The target was the 4-vinyl reductase 4VR domain-containing protein from Archaea.

Target sequence: MSPDDRNIRITQHELREIKEIYQSVMNLAANGLFFRAGQVIGRDLAKRAEDQGGNYLAVAADILVEEGWVSSAELDREQVKVEGCIEVVRGSDRSCNMLRGILAEIYARHYETKLFCHEVECAGSGSPKCTFQIRKGVL

Starting minibinder sequence: MSEELEKVKEELVSYLKNKQFEEAEDELIQLQDEFPDHLVAILVLYELLEALQSGKKISEKKIRKIIKKVIKKLQ

Folding the sequences together gives this model.
Amino acid sequence: MSPDDRNIRITQHELREIKEIYQSVMNLAANGLFFRAGQVIGRDLAKRAEDQGGNYLAVAADILVEEGWVSSAELDREQVKVEGCIEVVRGSDRSCNMLRGILAEIYARHYETKLFCHEVECAGSGSPKCTFQIRKGVL
Amino acid sequence: MSEELEKVKEELVSYLKNKQFEEAEDELIQLQDEFPDHLVAILVLYELLEALQSGKKISEKKIRKIIKKVIKKLQ
């Protein structure tokens, strides 16, 4: 454990309530801020995955599970499938905005270029998994 | 301005005209990521997207005018 960084724990319920506060004020723009928050988390996660050695994408998947972002994750070359994303809201589509910011940074480090992560299928709409596609950004 | 922003402008007009709101949102998130100091300007585009999602009738001419004005501010 780094002596410089302390961790706090929040529950899924607390995370949902916090996100709902920002969404009630900023509406869709809050999702862009959640994506950026995920990028901050993902930069550190990606560095830790790289520093551990071994298969980078497999290690990154293990960290995502260990830290509670998902119950399981398959990180392929340009597609990610996850189960149990902490951000899923039943009845909602495309809610995993922090996770896809995390994934964008994991893949940006892997391929050494800026990337964007699109959520193309979400468990909140009834799918068994959330599916993400990794793409070059529009800029 | 860059060719990239001109392309984004035309894609946003197309997405909003054709009610491709998921695609429009993802482009706005990317603009927000690329221009973090211009959030206030980009909020105008989020408000446009939200109005169209809620069923508000806004002409293509007005949609294009709003997008053009915001994109110009990013340059």

All structures and binding outcomes described here were computed, not measured.

The first design combined Glu25Gln, Gln32Val and Asp33Gln in the binder's second helix. Glu25 had hydrogen bonded to the target's Asn31 and formed a salt bridge with its Arg94. Gln32 had rested on target Gly32, and Asp33 had engaged target Gln39 and Lys114. Relative to the starting template, this design was predicted to bind far worse. It had no reliable pose, so the loss of salt bridges was only a plausible explanation.

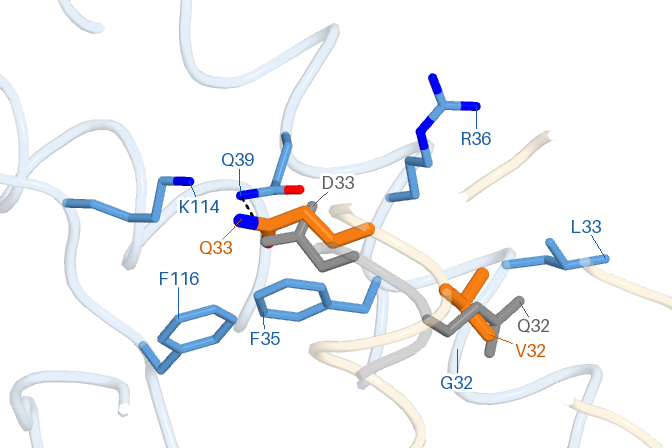
Asp33Gln and Gln32Val near target Gly32, Gln39 and Lys114, with old side chains in gray, new ones in orange and target residues in blue. Throughout, dashed lines are the polar contacts of just the one model drawn; some don't hold up in repeat predictions, and the text doesn't count them.

Glu22Asp shortened a second-helix residue that had lain against target Arg94, close to the like charge of target Asp93. The mutation made the predicted interaction stronger and entered the template. Asp22 kept the contact with Arg94 and added a salt bridge to it, suggesting that the shorter side chain placed its charge better.

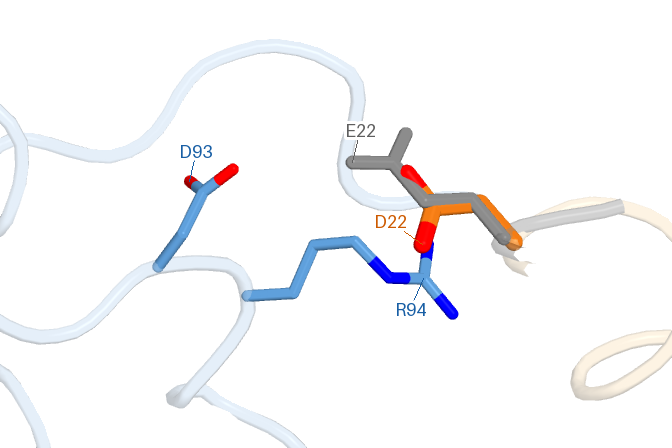
Glu22Asp beside target Asp93 and Arg94.

Next came Leu5Phe and Leu49Ala. In the first helix, Leu5 had grazed target Leu139, and in the third, Leu49 had leaned on target Leu28. Introducing the pair brought a large decline in predicted binding. No dependable pose emerged to show whether the added ring or the lost hydrophobic surface mattered more.

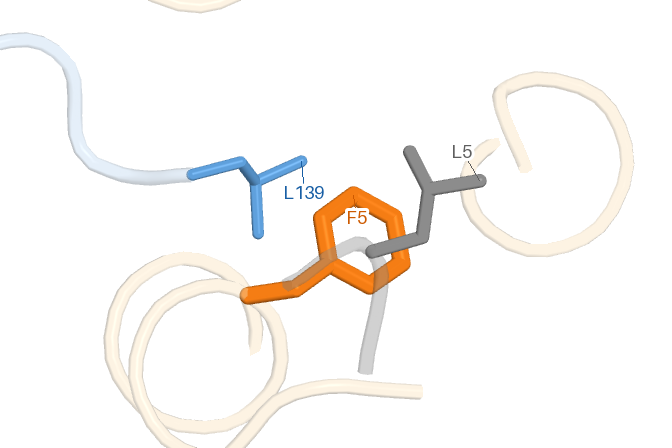
Leu5Phe beside target Leu139.

Glu11Ile and Glu34Ala removed two acids from the binder. Glu11 had brushed target Val138, while Glu34 had touched target Leu139 and paired with target Lys114. The design was expected to bind better, and both mutations were carried forward. Ile11 still only brushed Val138, and Ala34 kept Leu139 without the salt bridge. The binder's Glu4 and Lys7 took over contact with Val138 from Glu27 and Gln30. Less charge around the target's hydrophobic tail may have helped, though neither mutation was tested alone.

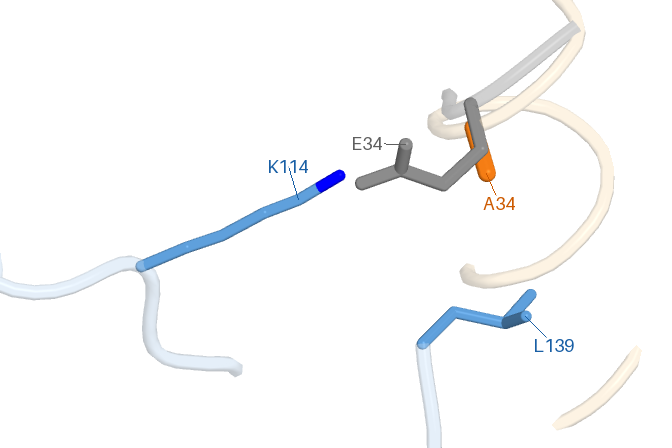
Glu34Ala with target Lys114 and Leu139.

Glu25Lys reversed the charge that had engaged target Asn31 and Arg94, and Leu49Met replaced a residue resting on target Leu28. Together they made the modelled interaction much weaker. The binder shifted, Lys25 lay against Leu28, and Met49 hardly reached it. Repulsion between lysine and Arg94 was a likely contributor, although the methionine could have shared the blame.

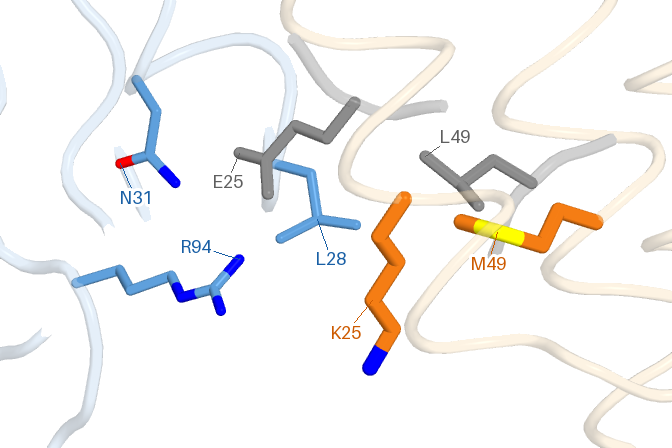
Glu25Lys and Leu49Met with target Leu28, Asn31 and Arg94.

The next design carried Asp33Ser, Leu43Tyr and Lys62Glu. Asp33 had formed a salt bridge with target Lys114, third-helix Leu43 had just reached target Ala29, and fourth-helix Lys62 had no lasting target contact. The result was an improvement in predicted binding, and all three joined the template. Ser33 hydrogen bonded to target Gln39, Tyr43 covered target Met26 and Ala29, and Glu62 stayed clear. The binder's Gln32 also reached target Arg36, and its Leu39 met target Leu33. Broader coverage of these helical target residues probably helped, but no single mutation could be credited.

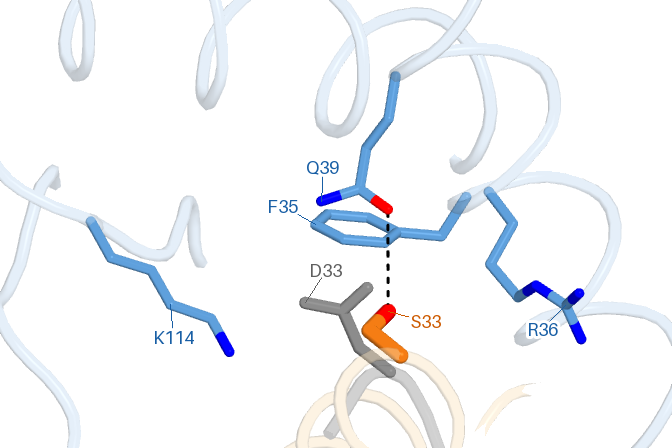
Asp33Ser among target Phe35, Arg36, Gln39 and Lys114.

Glu4Lys, Glu27Tyr and Ile66Thr followed. Glu4 had lain against target Val138, whereas Glu27 in the second helix and Ile66 in the fourth had no stable target partner. This design was predicted to bind worse than the template. Tyr27 settled on Val138, Lys4 moved to target Leu139, and Thr66 stayed off the interface. The binder's Lys7 and Val8 lost their hold on the tail, so the new contacts may have come at the first helix's expense.

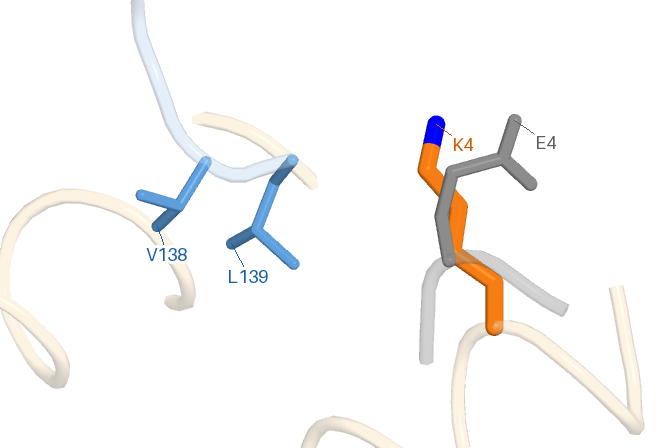
Glu4Lys beside target Val138 and Leu139.

Glu4Asp, Asp22Phe and Gln32Leu were introduced together. Glu4 had touched target Val138, Asp22 had held target Arg94 by a salt bridge and a backbone hydrogen bond, and Gln32 had spanned target Gly32 and Arg36. The computed interaction became far weaker, and the binder could not be placed reliably. Phenylalanine could not have kept the salt bridge, which offered one possible reason.

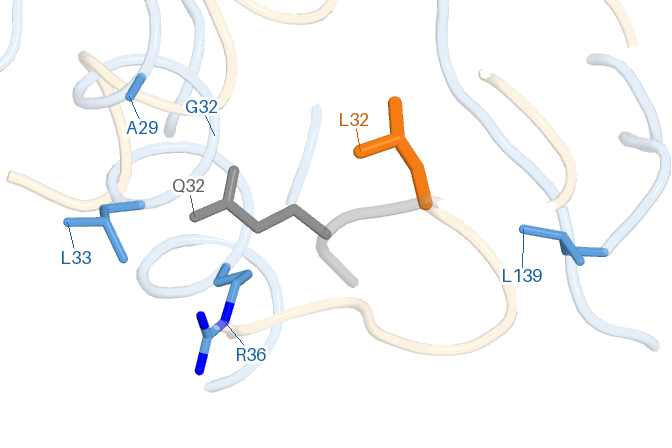
Gln32Leu, laid onto the template's pose, near target Ala29, Gly32, Leu33 and Arg36.

Another design paired Glu27Tyr with Gln30Glu. Glu27 had been free of the target, and Gln30, on the same helix, had rested on target Phe116. Predicted binding declined sharply. Tyr27 met target Val138, while Glu30 kept Phe116, reached target Gly137 and Leu139, and hydrogen bonded to the tail's backbone. However, the binder's Glu4 and Val8 lost Val138, and its Asp26 lost Phe116. The new contacts apparently did not repay those surrendered.

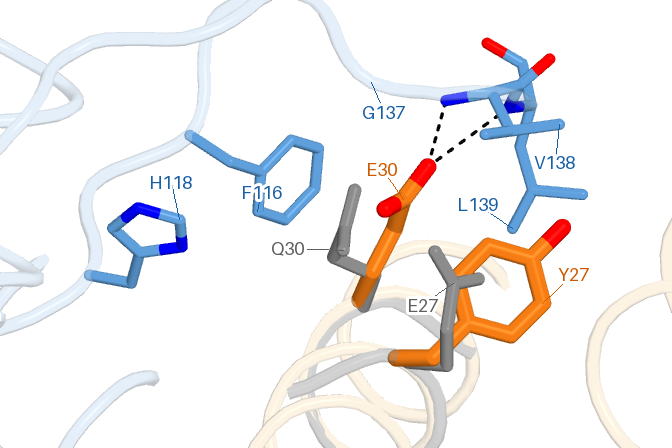
Gln30Glu and Glu27Tyr with target Phe116, Gly137, Val138 and Leu139.

Asp26Phe, Ser33Ala and Tyr46Phe each removed a polar group. Second-helix Asp26 had formed salt bridges with target Arg94 and Arg100, hydrogen bonded to target His118 and touched target Phe116. Ser33 had bonded to target Gln39, and third-helix Tyr46 had covered target Leu28 and Ala29. The design was expected to bind much worse. Phe46 kept its partners, but Ala33 only skimmed the surface. Phe26 lay against the target's Phe116, His118 and Arg135 without the polar bonds, and the binder's Glu25 lost its bridge to Arg94. Dismantling this charged network was the likeliest cause, though it was not isolated.

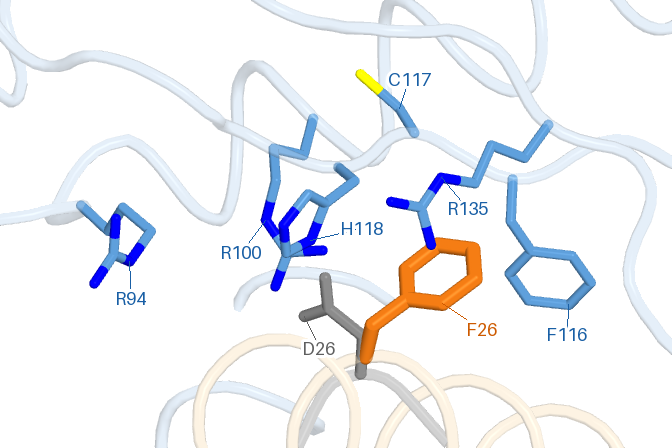
Asp26Phe among target Arg94, Arg100, Phe116, His118 and Arg135.

Ile11Ala, Ile29Leu and Pro36Ala came next. Ile11 and the loop residue Pro36 had lightly touched target Val138 and Arg36, respectively. Second-helix Ile29 had nestled among the target's Asn31, Gly32, Phe35 and Phe116. The mutations made the predicted interaction far weaker. Leu29 lost Asn31, Ala11 lost steady contact, and Ala36 still grazed Arg36. The binder's Gln32 and Leu39 also let go of target Arg36 and Leu33. Leucine's different branching may have fitted less well, or losing proline may have loosened the loop.

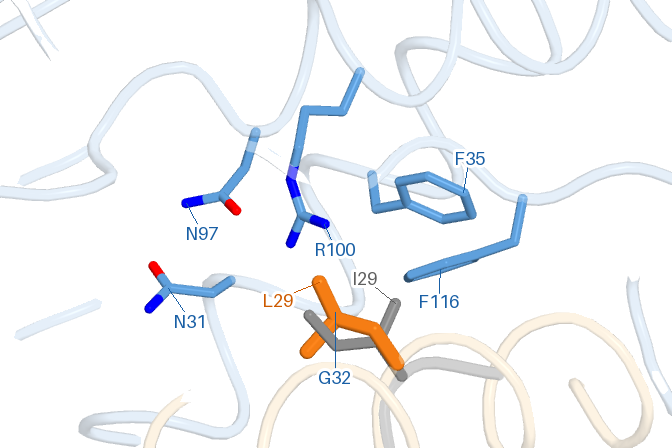
Ile29Leu among target Asn31, Gly32, Phe35 and Phe116.

Gln30Glu was then combined with Ser54Ala. Gln30 had touched target Phe116, and third-helix Ser54 had no lasting partner. The pair brought a decline in modelled binding. Ala54 stayed away from the target, while Glu30 again bonded to the tail's backbone. The binder's Glu4 lost target Val138, and its Asp22 lost the backbone hydrogen bond with target Arg94, suggesting another unfavorable exchange.

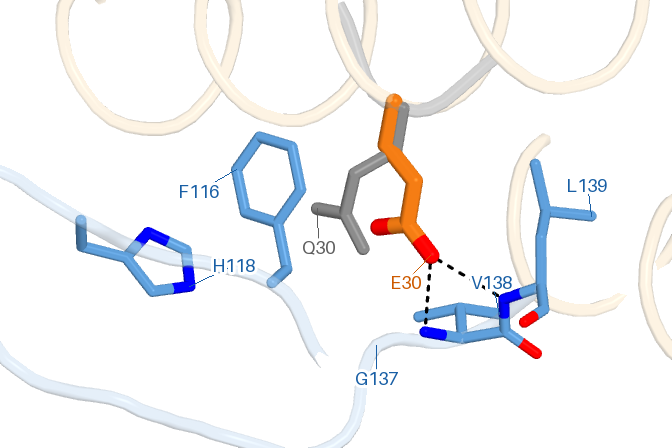
Gln30Glu with target Phe116, Gly137, Val138 and Leu139.

Glu27Tyr was tested alone, replacing a side chain with no steady target contact. The design was predicted to bind far worse. Tyr27 lay on target Val138 and the binder's Gln30 bonded to that residue's backbone, but Glu4, Lys7 and Val8 all lost it. The ring seemed to compete with the binder's own first helix for the same valine.

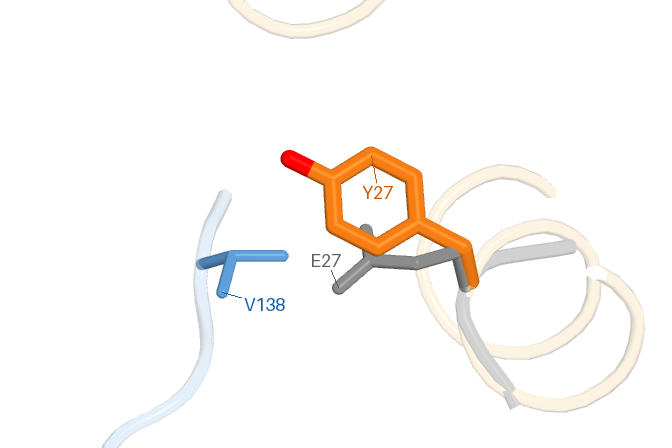
Glu27Tyr beside target Val138.

Tyr46Ala removed the ring that had covered target Leu28 and Ala29. This made the computed interaction much weaker. Ala46 still touched both, but contacts faded elsewhere, including binder Gln32 with target Arg36 and binder Ala34 with target Leu139. The ring probably supplied buried surface that steadied the whole binder.

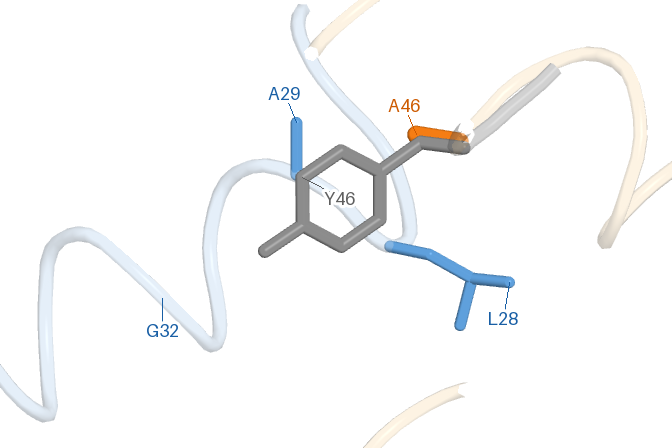
Tyr46Ala with target Leu28, Ala29 and Gly32.

Gln30Glu on its own put a charge on the residue that had rested against target Phe116. Predicted binding declined. Glu30 kept Phe116 and hydrogen bonded to the backbone of target Val138, but the binder's Asp26 and Ile29 lost Phe116, and its Glu4 lost Val138. A neutral amide appeared to preserve the surrounding packing better.

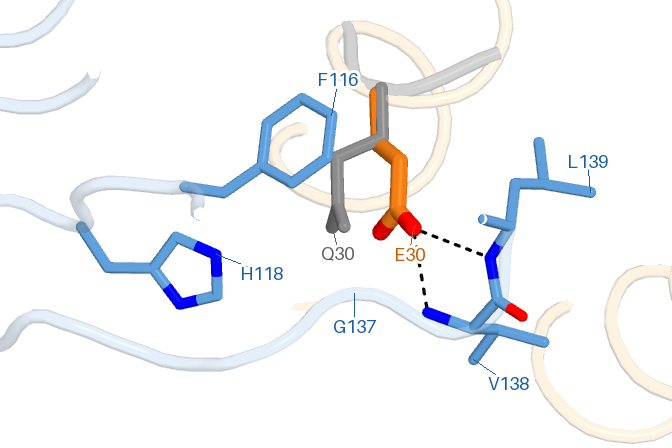
Gln30Glu near target Phe116, His118 and Val138.

Glu4Lys and Glu27Tyr were also tried with Lys69Ser. Of the old residues, only Glu4 had held the target, at Val138, while Glu27 and fourth-helix Lys69 had no stable partner. The design was expected to bind far worse. Lys4 only grazed target Leu139, and Ser69 stayed off the interface. Tyr27 again occupied Val138 as the binder's Lys7 and Val8 lost it, echoing the result for the tyrosine alone.

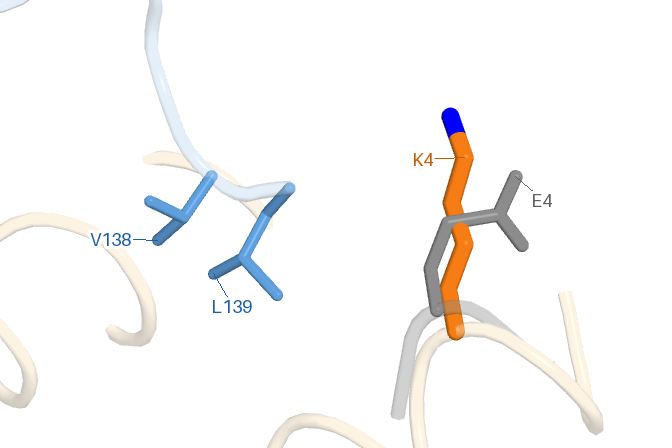
Glu4Lys near target Val138 and Leu139.

The best design overall carried Glu11Ile, Glu22Asp, Asp33Ser, Glu34Ala, Leu43Tyr and Lys62Glu. It had a confidently modelled interface and was predicted to bind far better than the starting minibinder.

Final sequence: MSEELEKVKEILVSYLKNKQFDEAEDELIQLQSAFPDHLVAIYVLYELLEALQSGKKISEKEIRKIIKKVIKKLQ

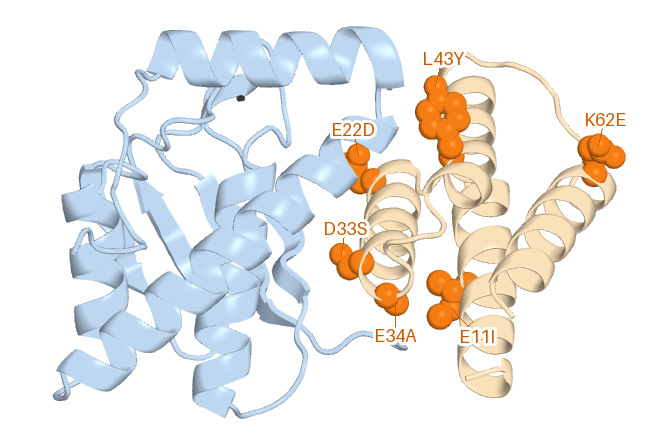
The final complex, with the target in pale blue, the binder in pale orange and side chains that differ from the start as orange spheres.

The predictions favored a binder that met the target's Arg94 and Arg100 with acidic side chains: Asp22, Glu25 and Asp26. Beside them, the favored arrangement placed binder Ile29 against target Phe35 and Phe116, a neutral Gln30 on Phe116, Gln32 across target Gly32 and Arg36, and a small, polar Ser33 at target Gln39. The target's patch of Met26, Leu28 and Ala29 suited large hydrophobic or aromatic side chains at binder positions 39, 43, 46 and 49, with the clearest evidence for Tyr46. Its Val138 and Leu139 tail was best held by the binder's Glu4, Lys7, Val8 and Ala34, while salt bridges to target Lys114 appeared dispensable.

The clearest things to avoid were tyrosine at binder position 27, glutamate at 30 and alanine at 46. Removing the acids that faced the arginines also looked unfavorable, although those mutations always came with others. Throughout, a new contact was a poor guide to predicted binding when it displaced contacts already in place.